Biochemist: The target is a bacterial Smr domain-containing protein.

Its sequence is MADEPVDLPIDGVLDLHQFMPKEAIAVVEAYLDECQRAGIKVVRIIHGKGKGVMRERVHGYLKRHPEVIGYSLGGAVGGWGATVVRLR

The starting antibody Fv, numbered sequentially along each chain, is VH: EVQLLESGGGLVQPGGSLRLSCAASGFRLRNWLMSWVRQAPGKGLEWVSSIVGFIDLTYYADSVKGRFTISRDNSKNTLYLQMNSLRAEDTAVYYCARQIPFRSPNYYYLDVWGQGTTVTVSS VL: QAVLTQPASLSASPGASASLTCTLRSGFSVGDLAIYWYQQKPGSPPQYLLRYKDDLDKQQGSGVPSRFSGSKDASANAGILLISGLQSEDEADYYCMITYYQRNVFGGGTKLTVL

Backbone model:
Amino acid sequence: MADEPVDLPIDGVLDLHQFMPKEAIAVVEAYLDECQRAGIKVVRIIHGKGKGVMRERVHGYLKRHPEVIGYSLGGAVGGWGATVVRLR
Amino acid sequence: EVQLLESGGGLVQPGGSLRLSCAASGFRLRNWLMSWVRQAPGKGLEWVSSIVGFIDLTYYADSVKGRFTISRDNSKNTLYLQMNSLRAEDTAVYYCARQIPFRSPNYYYLDVWGQGTTVTVSS
Amino acid sequence: QAVLTQPASLSASPGASASLTCTLRSGFSVGDLAIYWYQQKPGSPPQYLLRYKDDLDKQQGSGVPSRFSGSKDASANAGILLISGLQSEDEADYYCMITYYQRNVFGGGTKLTVL
Repeated sequence: MADEPVDLPIDGVLDLHQFMPKEAIAVVEAYLDECQRAGIKVVRIIHGKGKGVMRERVHGYLKRHPEVIGYSLGGAVGGWGATVVRLR
Repeated sequence: EVQLLESGGGLVQPGGSLRLSCAASGFRLRNWLMSWVRQAPGKGLEWVSSIVGFIDLTYYADSVKGRFTISRDNSKNTLYLQMNSLRAEDTAVYYCARQIPFRSPNYYYLDVWGQGTTVTVSS
Repeated sequence: QAVLTQPASLSASPGASASLTCTLRSGFSVGDLAIYWYQQKPGSPPQYLLRYKDDLDKQQGSGVPSRFSGSKDASANAGILLISGLQSEDEADYYCMITYYQRNVFGGGTKLTVL
């Protein structure tokens, strides 16, 4: 096996604020796939608090995702600007 | 150690094509947002294009849209910029640069830069 | 009109302070954006210095001396790079940048001369 480049591990946090809403689902899907390959079961998706457009788009996708056990708005710190996702 | 090495620059006539390469070492290209930034002689920096490392989301400056294509080959850990329909104003040093997406909130700076490769478009 | 405007040049004495401005075009508000700063020395690629959005949301690049700092002048719609205690090695070109939906926009750059 060739010596592969080493990178900082993905940390289970995805920030969507620089992505347009139409891009969000593709980015979330790809990031969750990476998290599963890395064995990360708890993922924090930062979507902001605003009018909830990004949040609702992400939640709609998570409802349909076969590997998502559940999701909830974040805890006390950072609260509703993030969604915590639990993966199978 | 993290390094980026650009190649493929040269002299080309207007209307011609050129493909730039950027070999990455010390990190996996697919885990990062990667960018091309150019600098015309005696001028400032101009962002050209970016690609998200783990999906095929690409972004282009209006000045190059439709003429340039950014791509990557993760198996070779190499970023590419295919430049078609070249114009005199495309003459510049082209830098490959790494951005830090997705690790922490709101950190989108260009942290590692290559040495650059020079493209000259002239008759 | 350019999105980001920087003065072409600025001179300051060793030991003094330099205040480099980066003015946003009408239609952008400096209060809404993080301003990124880069230093470029002749013959070298640019190097990241720091990011400033506000006093609670800022970040210094690795190895960048604390005499480099960011701020904003809201009345001028401008980001500011402050370099205090100027040293001869601070002579360089300085670029500001913003990001907007994965697009990067640079200012035209300021050549800082230390005399």

What is the site like?

Structural biologist: On the target, a loop carrying D7 and L8 leads through a short strand to Q18, F19 and M20, beside a helical surface running from E23 to R37. All structures and binding effects here are computed, and none has been tested experimentally.

Biochemist: Do heavy-chain F54L and N106G with light-chain T99L do anything to binding?

Structural biologist: Not really, they are predicted to be neutral, so the starting design remains our template. Heavy-chain L54 keeps target Y31 and trades A30 for E34, while G106 gives up only glancing contacts. Light-chain L99 settles against target Q18 without evident benefit.

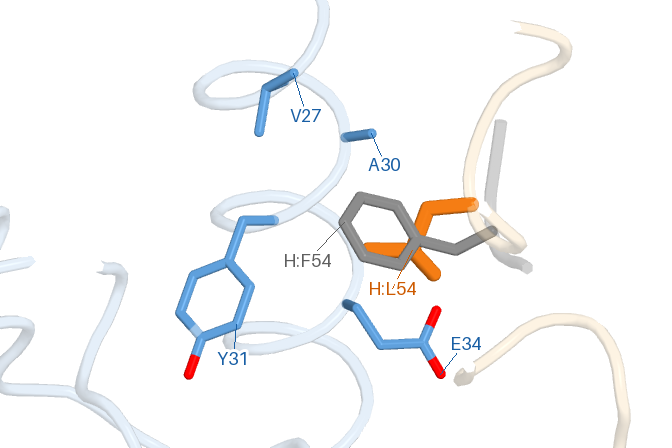
Heavy-chain F54L near target A30, Y31 and E34, with the old side chain gray, the new one orange and the target blue. The close-ups each come from a single predicted structure, whose polar contacts are dashed; the discussion ignores those that don't recur across predictions.

Biochemist: Do heavy-chain N31R, V52I and F54L give the target a stronger partner?

Structural biologist: Yes, a far stronger one in the predictions, and this becomes the template. Heavy-chain N31 only grazes target E34, whereas arginine forms a salt bridge with it, hydrogen-bonds to the L8 backbone and lies against D7, L8 and I10. Heavy-chain I52 packs against target F19, and L54 against A30 and E34. A long, positive side chain plausibly suits this acidic patch, but the substitutions share the credit.

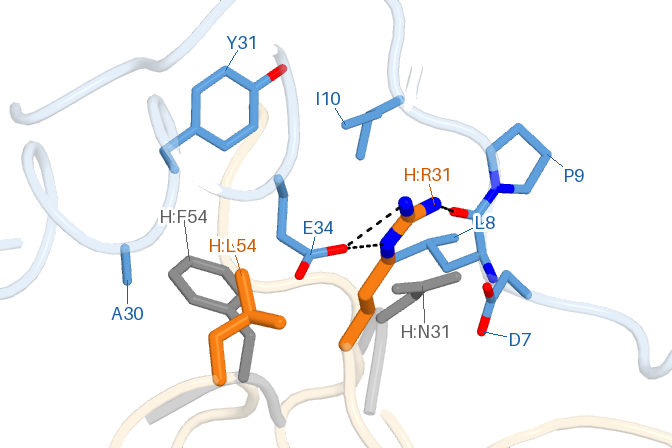
Heavy-chain N31R and F54L with target D7, L8, I10, A30 and E34.

Biochemist: Would one expect weaker binding with heavy-chain R31Y, I55V and R103G?

Structural biologist: No, comparable binding is expected. Heavy-chain Y31 packs against target L8, P9 and E34 without the salt bridge, and V55 loosens its contact with V27. Heavy-chain G103 exchanges a salt bridge to target D11 for a backbone hydrogen bond to D15. Gains and losses may cancel.

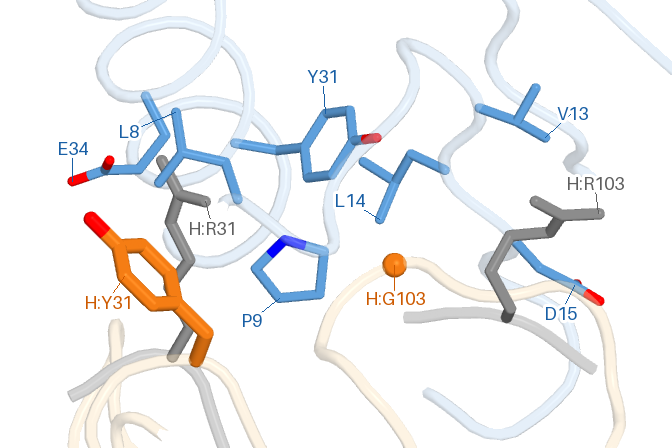
Heavy-chain R31Y and R103G with target L8, P9, D15 and E34.

Biochemist: Do heavy-chain R30K and W32M with light-chain Y100F affect binding?

Structural biologist: Yes, they greatly weaken predicted binding. Heavy-chain R30 bridges to both target D7 and E34, while lysine keeps only E34. Heavy-chain M32 still meets target L8, but neighbouring R31 stops packing there. Light-chain position 100 stays peripheral, so I suspect the heavy-chain pair.

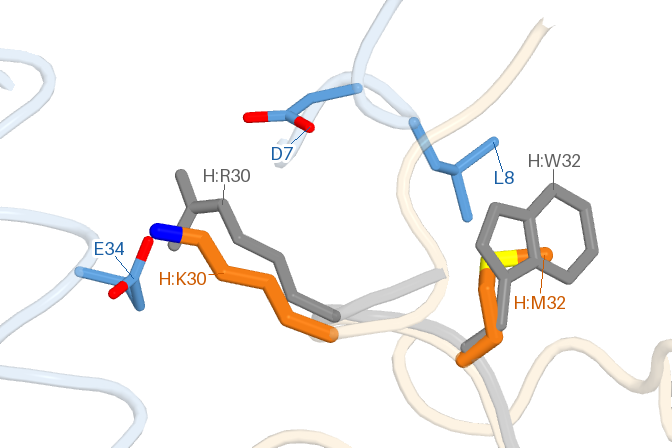
Heavy-chain R30K and W32M with target D7, L8 and E34.

Biochemist: Do heavy-chain R28Y and S104R with light-chain Y100E make a stronger partner?

Structural biologist: No, an equivalent one, as modelled. Heavy-chain Y28 loses the salt bridge to target D7 but preserves the packing along P5 to D7 and the backbone hydrogen bond to V6, suggesting that this bridge is dispensable. The other two positions only skim the target.

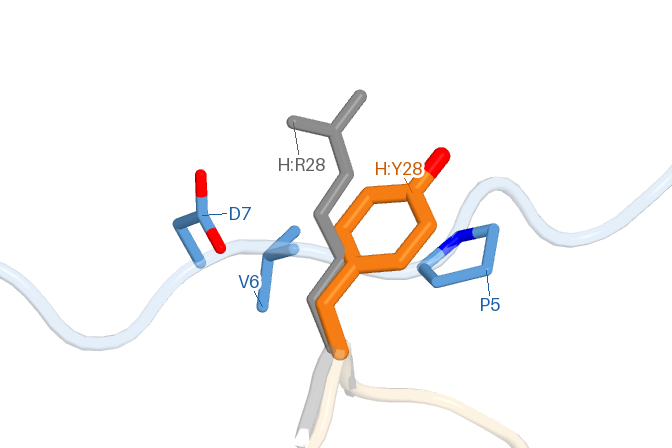
Heavy-chain R28Y with target P5, V6 and D7.

Biochemist: Should a design with heavy-chain I55F and L57N and light-chain T99L bind less well?

Structural biologist: Yes, weaker binding is expected. Heavy-chain F55 reaches more of the target, adding F19 and A30, and light-chain L99 meets Q18. However, heavy-chain N57 loses leucine's packing against target E23, and F102 leaves V27. Either bulk at 55 or polarity at 57 could be responsible.

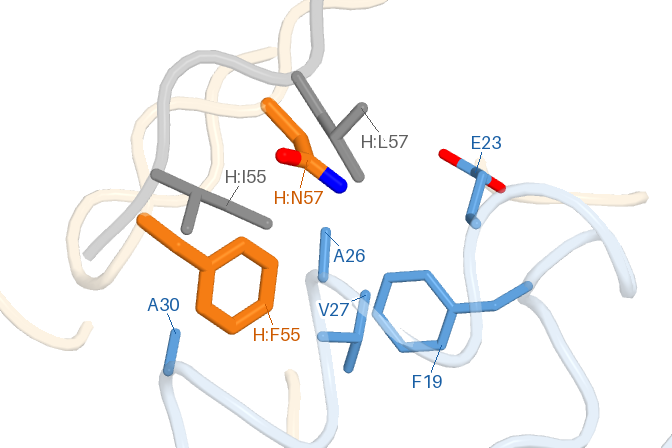
Heavy-chain I55F and L57N with target F19, E23, V27 and A30.

Biochemist: Does binding change with heavy-chain R28T and S104P plus light-chain Y101G?

Structural biologist: Yes, it is predicted to weaken sharply. Light-chain G101 loses tyrosine's packing against target F19 and M20, along with the backbone hydrogen bond to Q18. Heavy-chain T28 holds only a hydrogen bond to target D7, R30 loses its bridge there, and P104 stays marginal. Both ends of the interface seem to loosen.

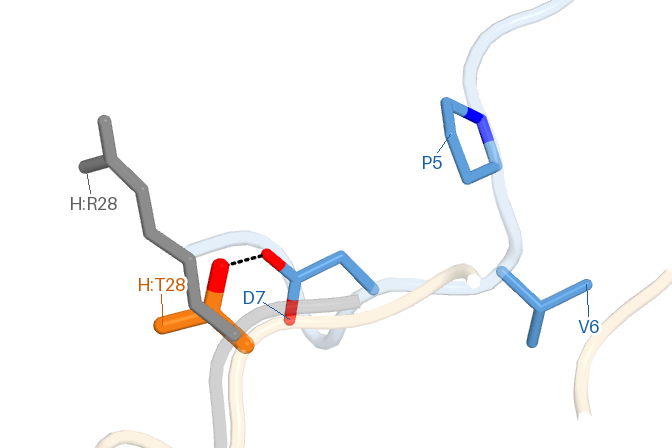
Heavy-chain R28T with target P5, V6 and D7.

Biochemist: Does the target get a stronger partner from heavy-chain I55V, I100D and S104P?

Structural biologist: Yes, a stronger one is predicted, and it becomes the template. Heavy-chain position 55 shifts from target V27 to A26, D100 rests against L8 as isoleucine does, and position 104 still just brushes D15. Light-chain T99 gains packing against target Q18. These small shifts don't clearly explain the improvement.

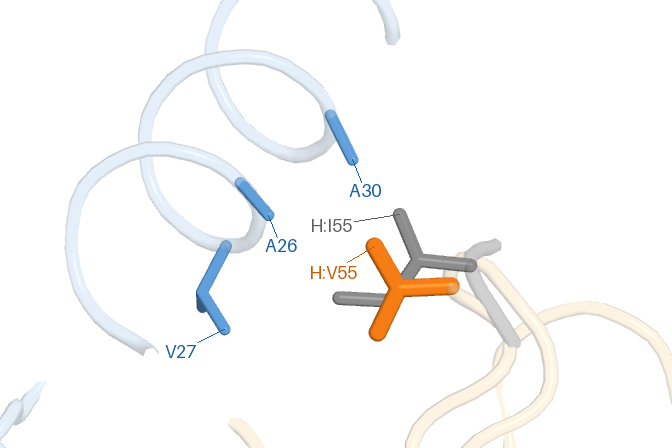
Heavy-chain I55V with target A26, V27 and A30.

Biochemist: Would you anticipate weaker binding from heavy-chain G26A, F27Y and Y108F?

Structural biologist: No, computed binding is comparable to the new template's. Heavy-chain A26 gains a backbone hydrogen bond to target V6, and Y27 packs against the same residue. That may offset heavy-chain F108 losing tyrosine's contact with target Q18.

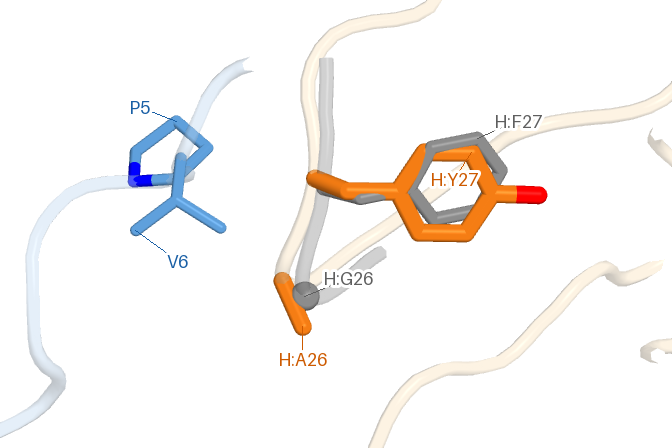
Heavy-chain F27Y and G26A with target P5 and V6.

Biochemist: Do heavy-chain D100T, F102M and R103K have any effect?

Structural biologist: Yes, they weaken modelled binding. Heavy-chain F102 nestles among target L8, I10, L14 and Y31, with a backbone hydrogen bond to D15; methionine finds no lasting contact. Heavy-chain T100 also leaves target L8. A new salt bridge from heavy-chain K103 to target D11 apparently cannot replace that hydrophobic packing.

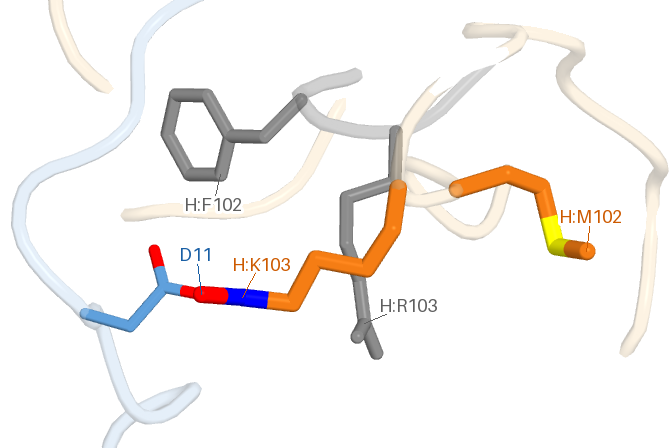
Heavy-chain F102M and R103K with target D11, the old binder overlaid on the new pose.

Biochemist: Is a design with heavy-chain G26E, W32Y and L57R a stronger partner?

Structural biologist: No, a far weaker one is predicted. Heavy-chain Y32 scarcely reaches target L8, R57 loses leucine's packing against F19 and E23, and E26 makes no stable contact. Arginine forms no salt bridge with target E23, so position 57 seems better served by nonpolar packing than by opposite charge.

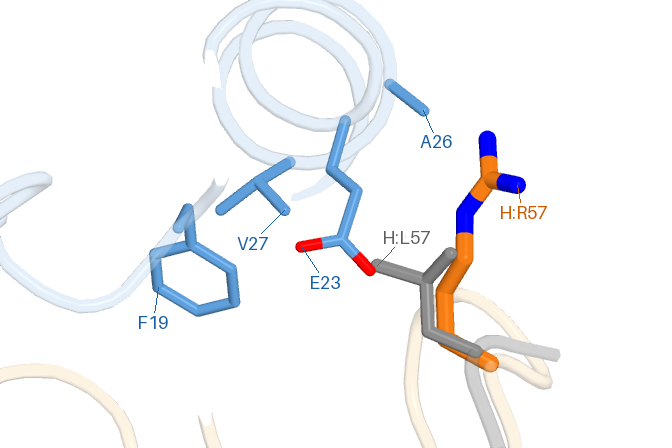
Heavy-chain L57R with target F19, E23, A26 and V27.

Biochemist: Would heavy-chain R28T and R31Y with light-chain Y101N be expected to reduce binding?

Structural biologist: No, binding is expected to be similar. Heavy-chain T28 lets go of the target, but Y31 hydrogen-bonds to target E34 and joins heavy-chain W32 and P101 against target P9, perhaps compensating. Light-chain N101 loses the ring's packing yet, unlike glycine, keeps the backbone hydrogen bond to target Q18.

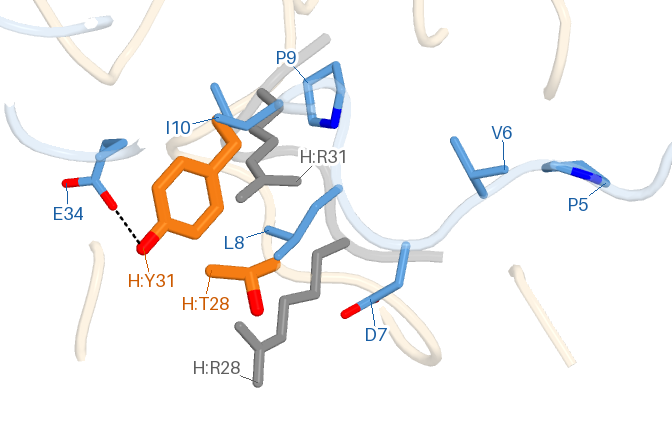
Heavy-chain R31Y and R28T with target P5, D7, L8, P9 and E34.

Biochemist: Do heavy-chain L54K and D100M with light-chain Y101M alter binding?

Structural biologist: Yes, the prediction is far weaker. In the template, these positions meet target A30 and E34, L8, and Q18 to M20, respectively. The new design cannot be placed reliably on the target, so its contacts offer no explanation.

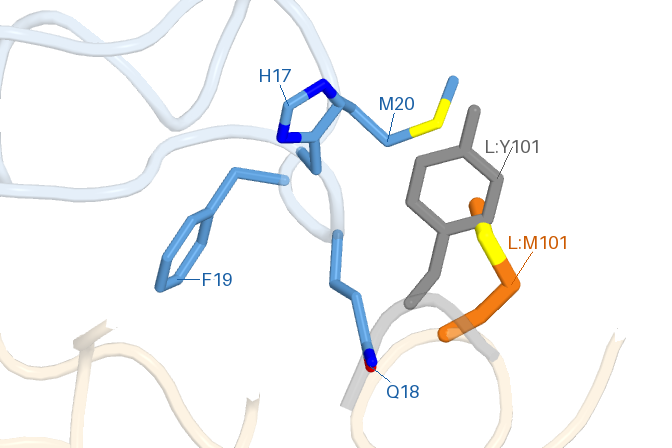
Light-chain Y101M with target H17, Q18, F19 and M20.

Biochemist: Do heavy-chain R31Y and V55A with light-chain Q102N yield a stronger partner?

Structural biologist: No, they model as equivalent. Heavy-chain Y31 again replaces the salt bridge to target E34 with a hydrogen bond and picks up P9, while heavy-chain A55 meets target V27 instead of A26. Light-chain N102 loses target F19 but stays hydrogen-bonded to Q18. Each seems an adequate stand-in.

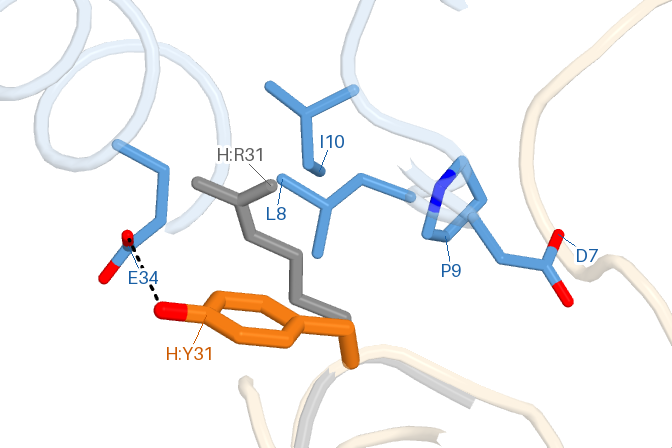
Heavy-chain R31Y with target D7, L8, P9, I10 and E34.

Biochemist: Should we expect weaker binding with heavy-chain R31G, W32Y and F102L?

Structural biologist: Yes, much weaker binding is expected. Heavy-chain G31 forfeits arginine's packing and polar bonds, and Y32 loses target L8. Heavy-chain L102 meets target F19 instead of the cluster around L8 and L14. All three stop packing against target L8, which may explain the size of the drop.

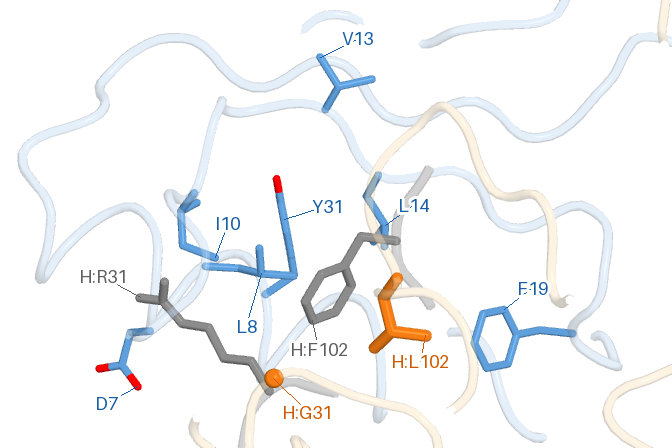
Heavy-chain F102L and R31G with target L8, I10, L14, F19 and Y31.

Biochemist: Do heavy-chain R31Y and F102I with light-chain T99N make any difference?

Structural biologist: Yes, predicted binding falls steeply. Of phenylalanine's target contacts, heavy-chain I102 retains only Y31, and light-chain N99 loses its packing and hydrogen bond with target Q18. Since heavy-chain R31Y is tolerated in other designs and makes similar contacts here, the other two substitutions are likelier causes.

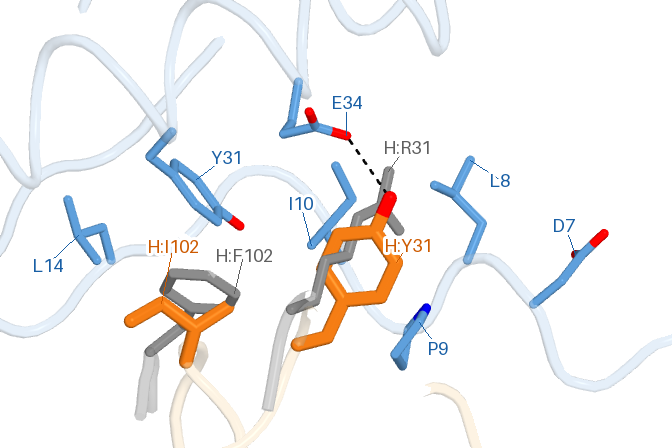
Heavy-chain R31Y and F102I with target L8, P9, L14, Y31 and E34.

Biochemist: Does heavy-chain I52T with light-chain T99L and Y101G give a stronger partner?

Structural biologist: No, a weaker one is predicted. The smaller, polar heavy-chain T52 hardly reaches target F19. Light-chain positions 99, 101 and 102 all lose their backbone hydrogen bonds to target Q18, and glycine has no ring to cover F19 and M20. The hold on this loop appears to slacken.

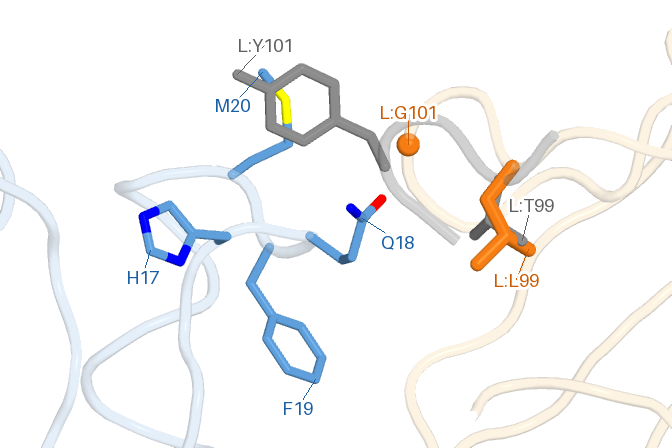
Light-chain Y101G and T99L with target H17, Q18, F19 and M20.

Biochemist: Which design is best overall?

Structural biologist: The current template, carrying heavy-chain N31R, V52I, F54L, I55V, I100D and S104P. It is predicted to bind far better than the start, with a confidently modelled interface.

Its sequence is VH: EVQLLESGGGLVQPGGSLRLSCAASGFRLRRWLMSWVRQAPGKGLEWVSSIIGLVDLTYYADSVKGRFTISRDNSKNTLYLQMNSLRAEDTAVYYCARQDPFRPPNYYYLDVWGQGTTVTVSS VL: QAVLTQPASLSASPGASASLTCTLRSGFSVGDLAIYWYQQKPGSPPQYLLRYKDDLDKQQGSGVPSRFSGSKDASANAGILLISGLQSEDEADYYCMITYYQRNVFGGGTKLTVL

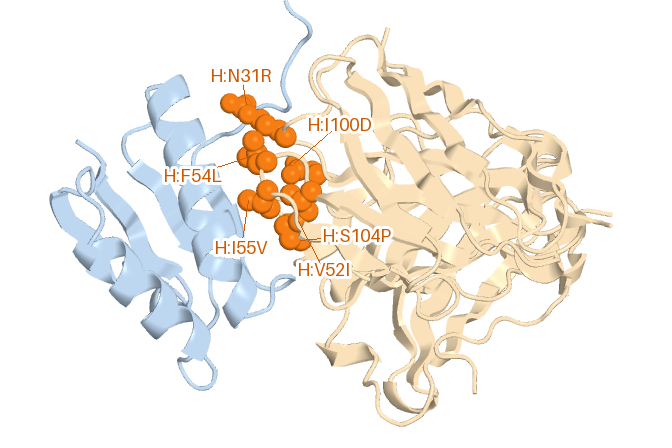
The final complex, with the target pale blue, the binder pale orange and side chains that differ from the start as orange spheres.

Biochemist: What does this target want from a binder?

Structural biologist: The substitutions come in groups, so individual preferences are inferences. On the heavy chain, the predictions favor phenylalanine at 102 among target L8, I10, L14 and Y31, tryptophan at 32 against L8, and arginines at 30 and 31 for the acidic D7 and E34. Tyrosine can serve at heavy-chain 31, and 28 is fairly permissive. They also favor aliphatic side chains at heavy-chain 52, 54, 55 and 57, facing target F19 and the helix, with a modest size at 55. On the light chain, they favor T99, Y101 and Q102, whose backbones hydrogen-bond to target Q18, though asparagine is tolerated at 101 or 102.

Predicted binding is weaker in designs that replace heavy-chain F102 or W32, even with other hydrophobic residues, or that put polar or charged side chains at heavy-chain 52, 54 or 57. The same caution applies to heavy-chain R30K and to glycine at heavy-chain 31 or light-chain 101.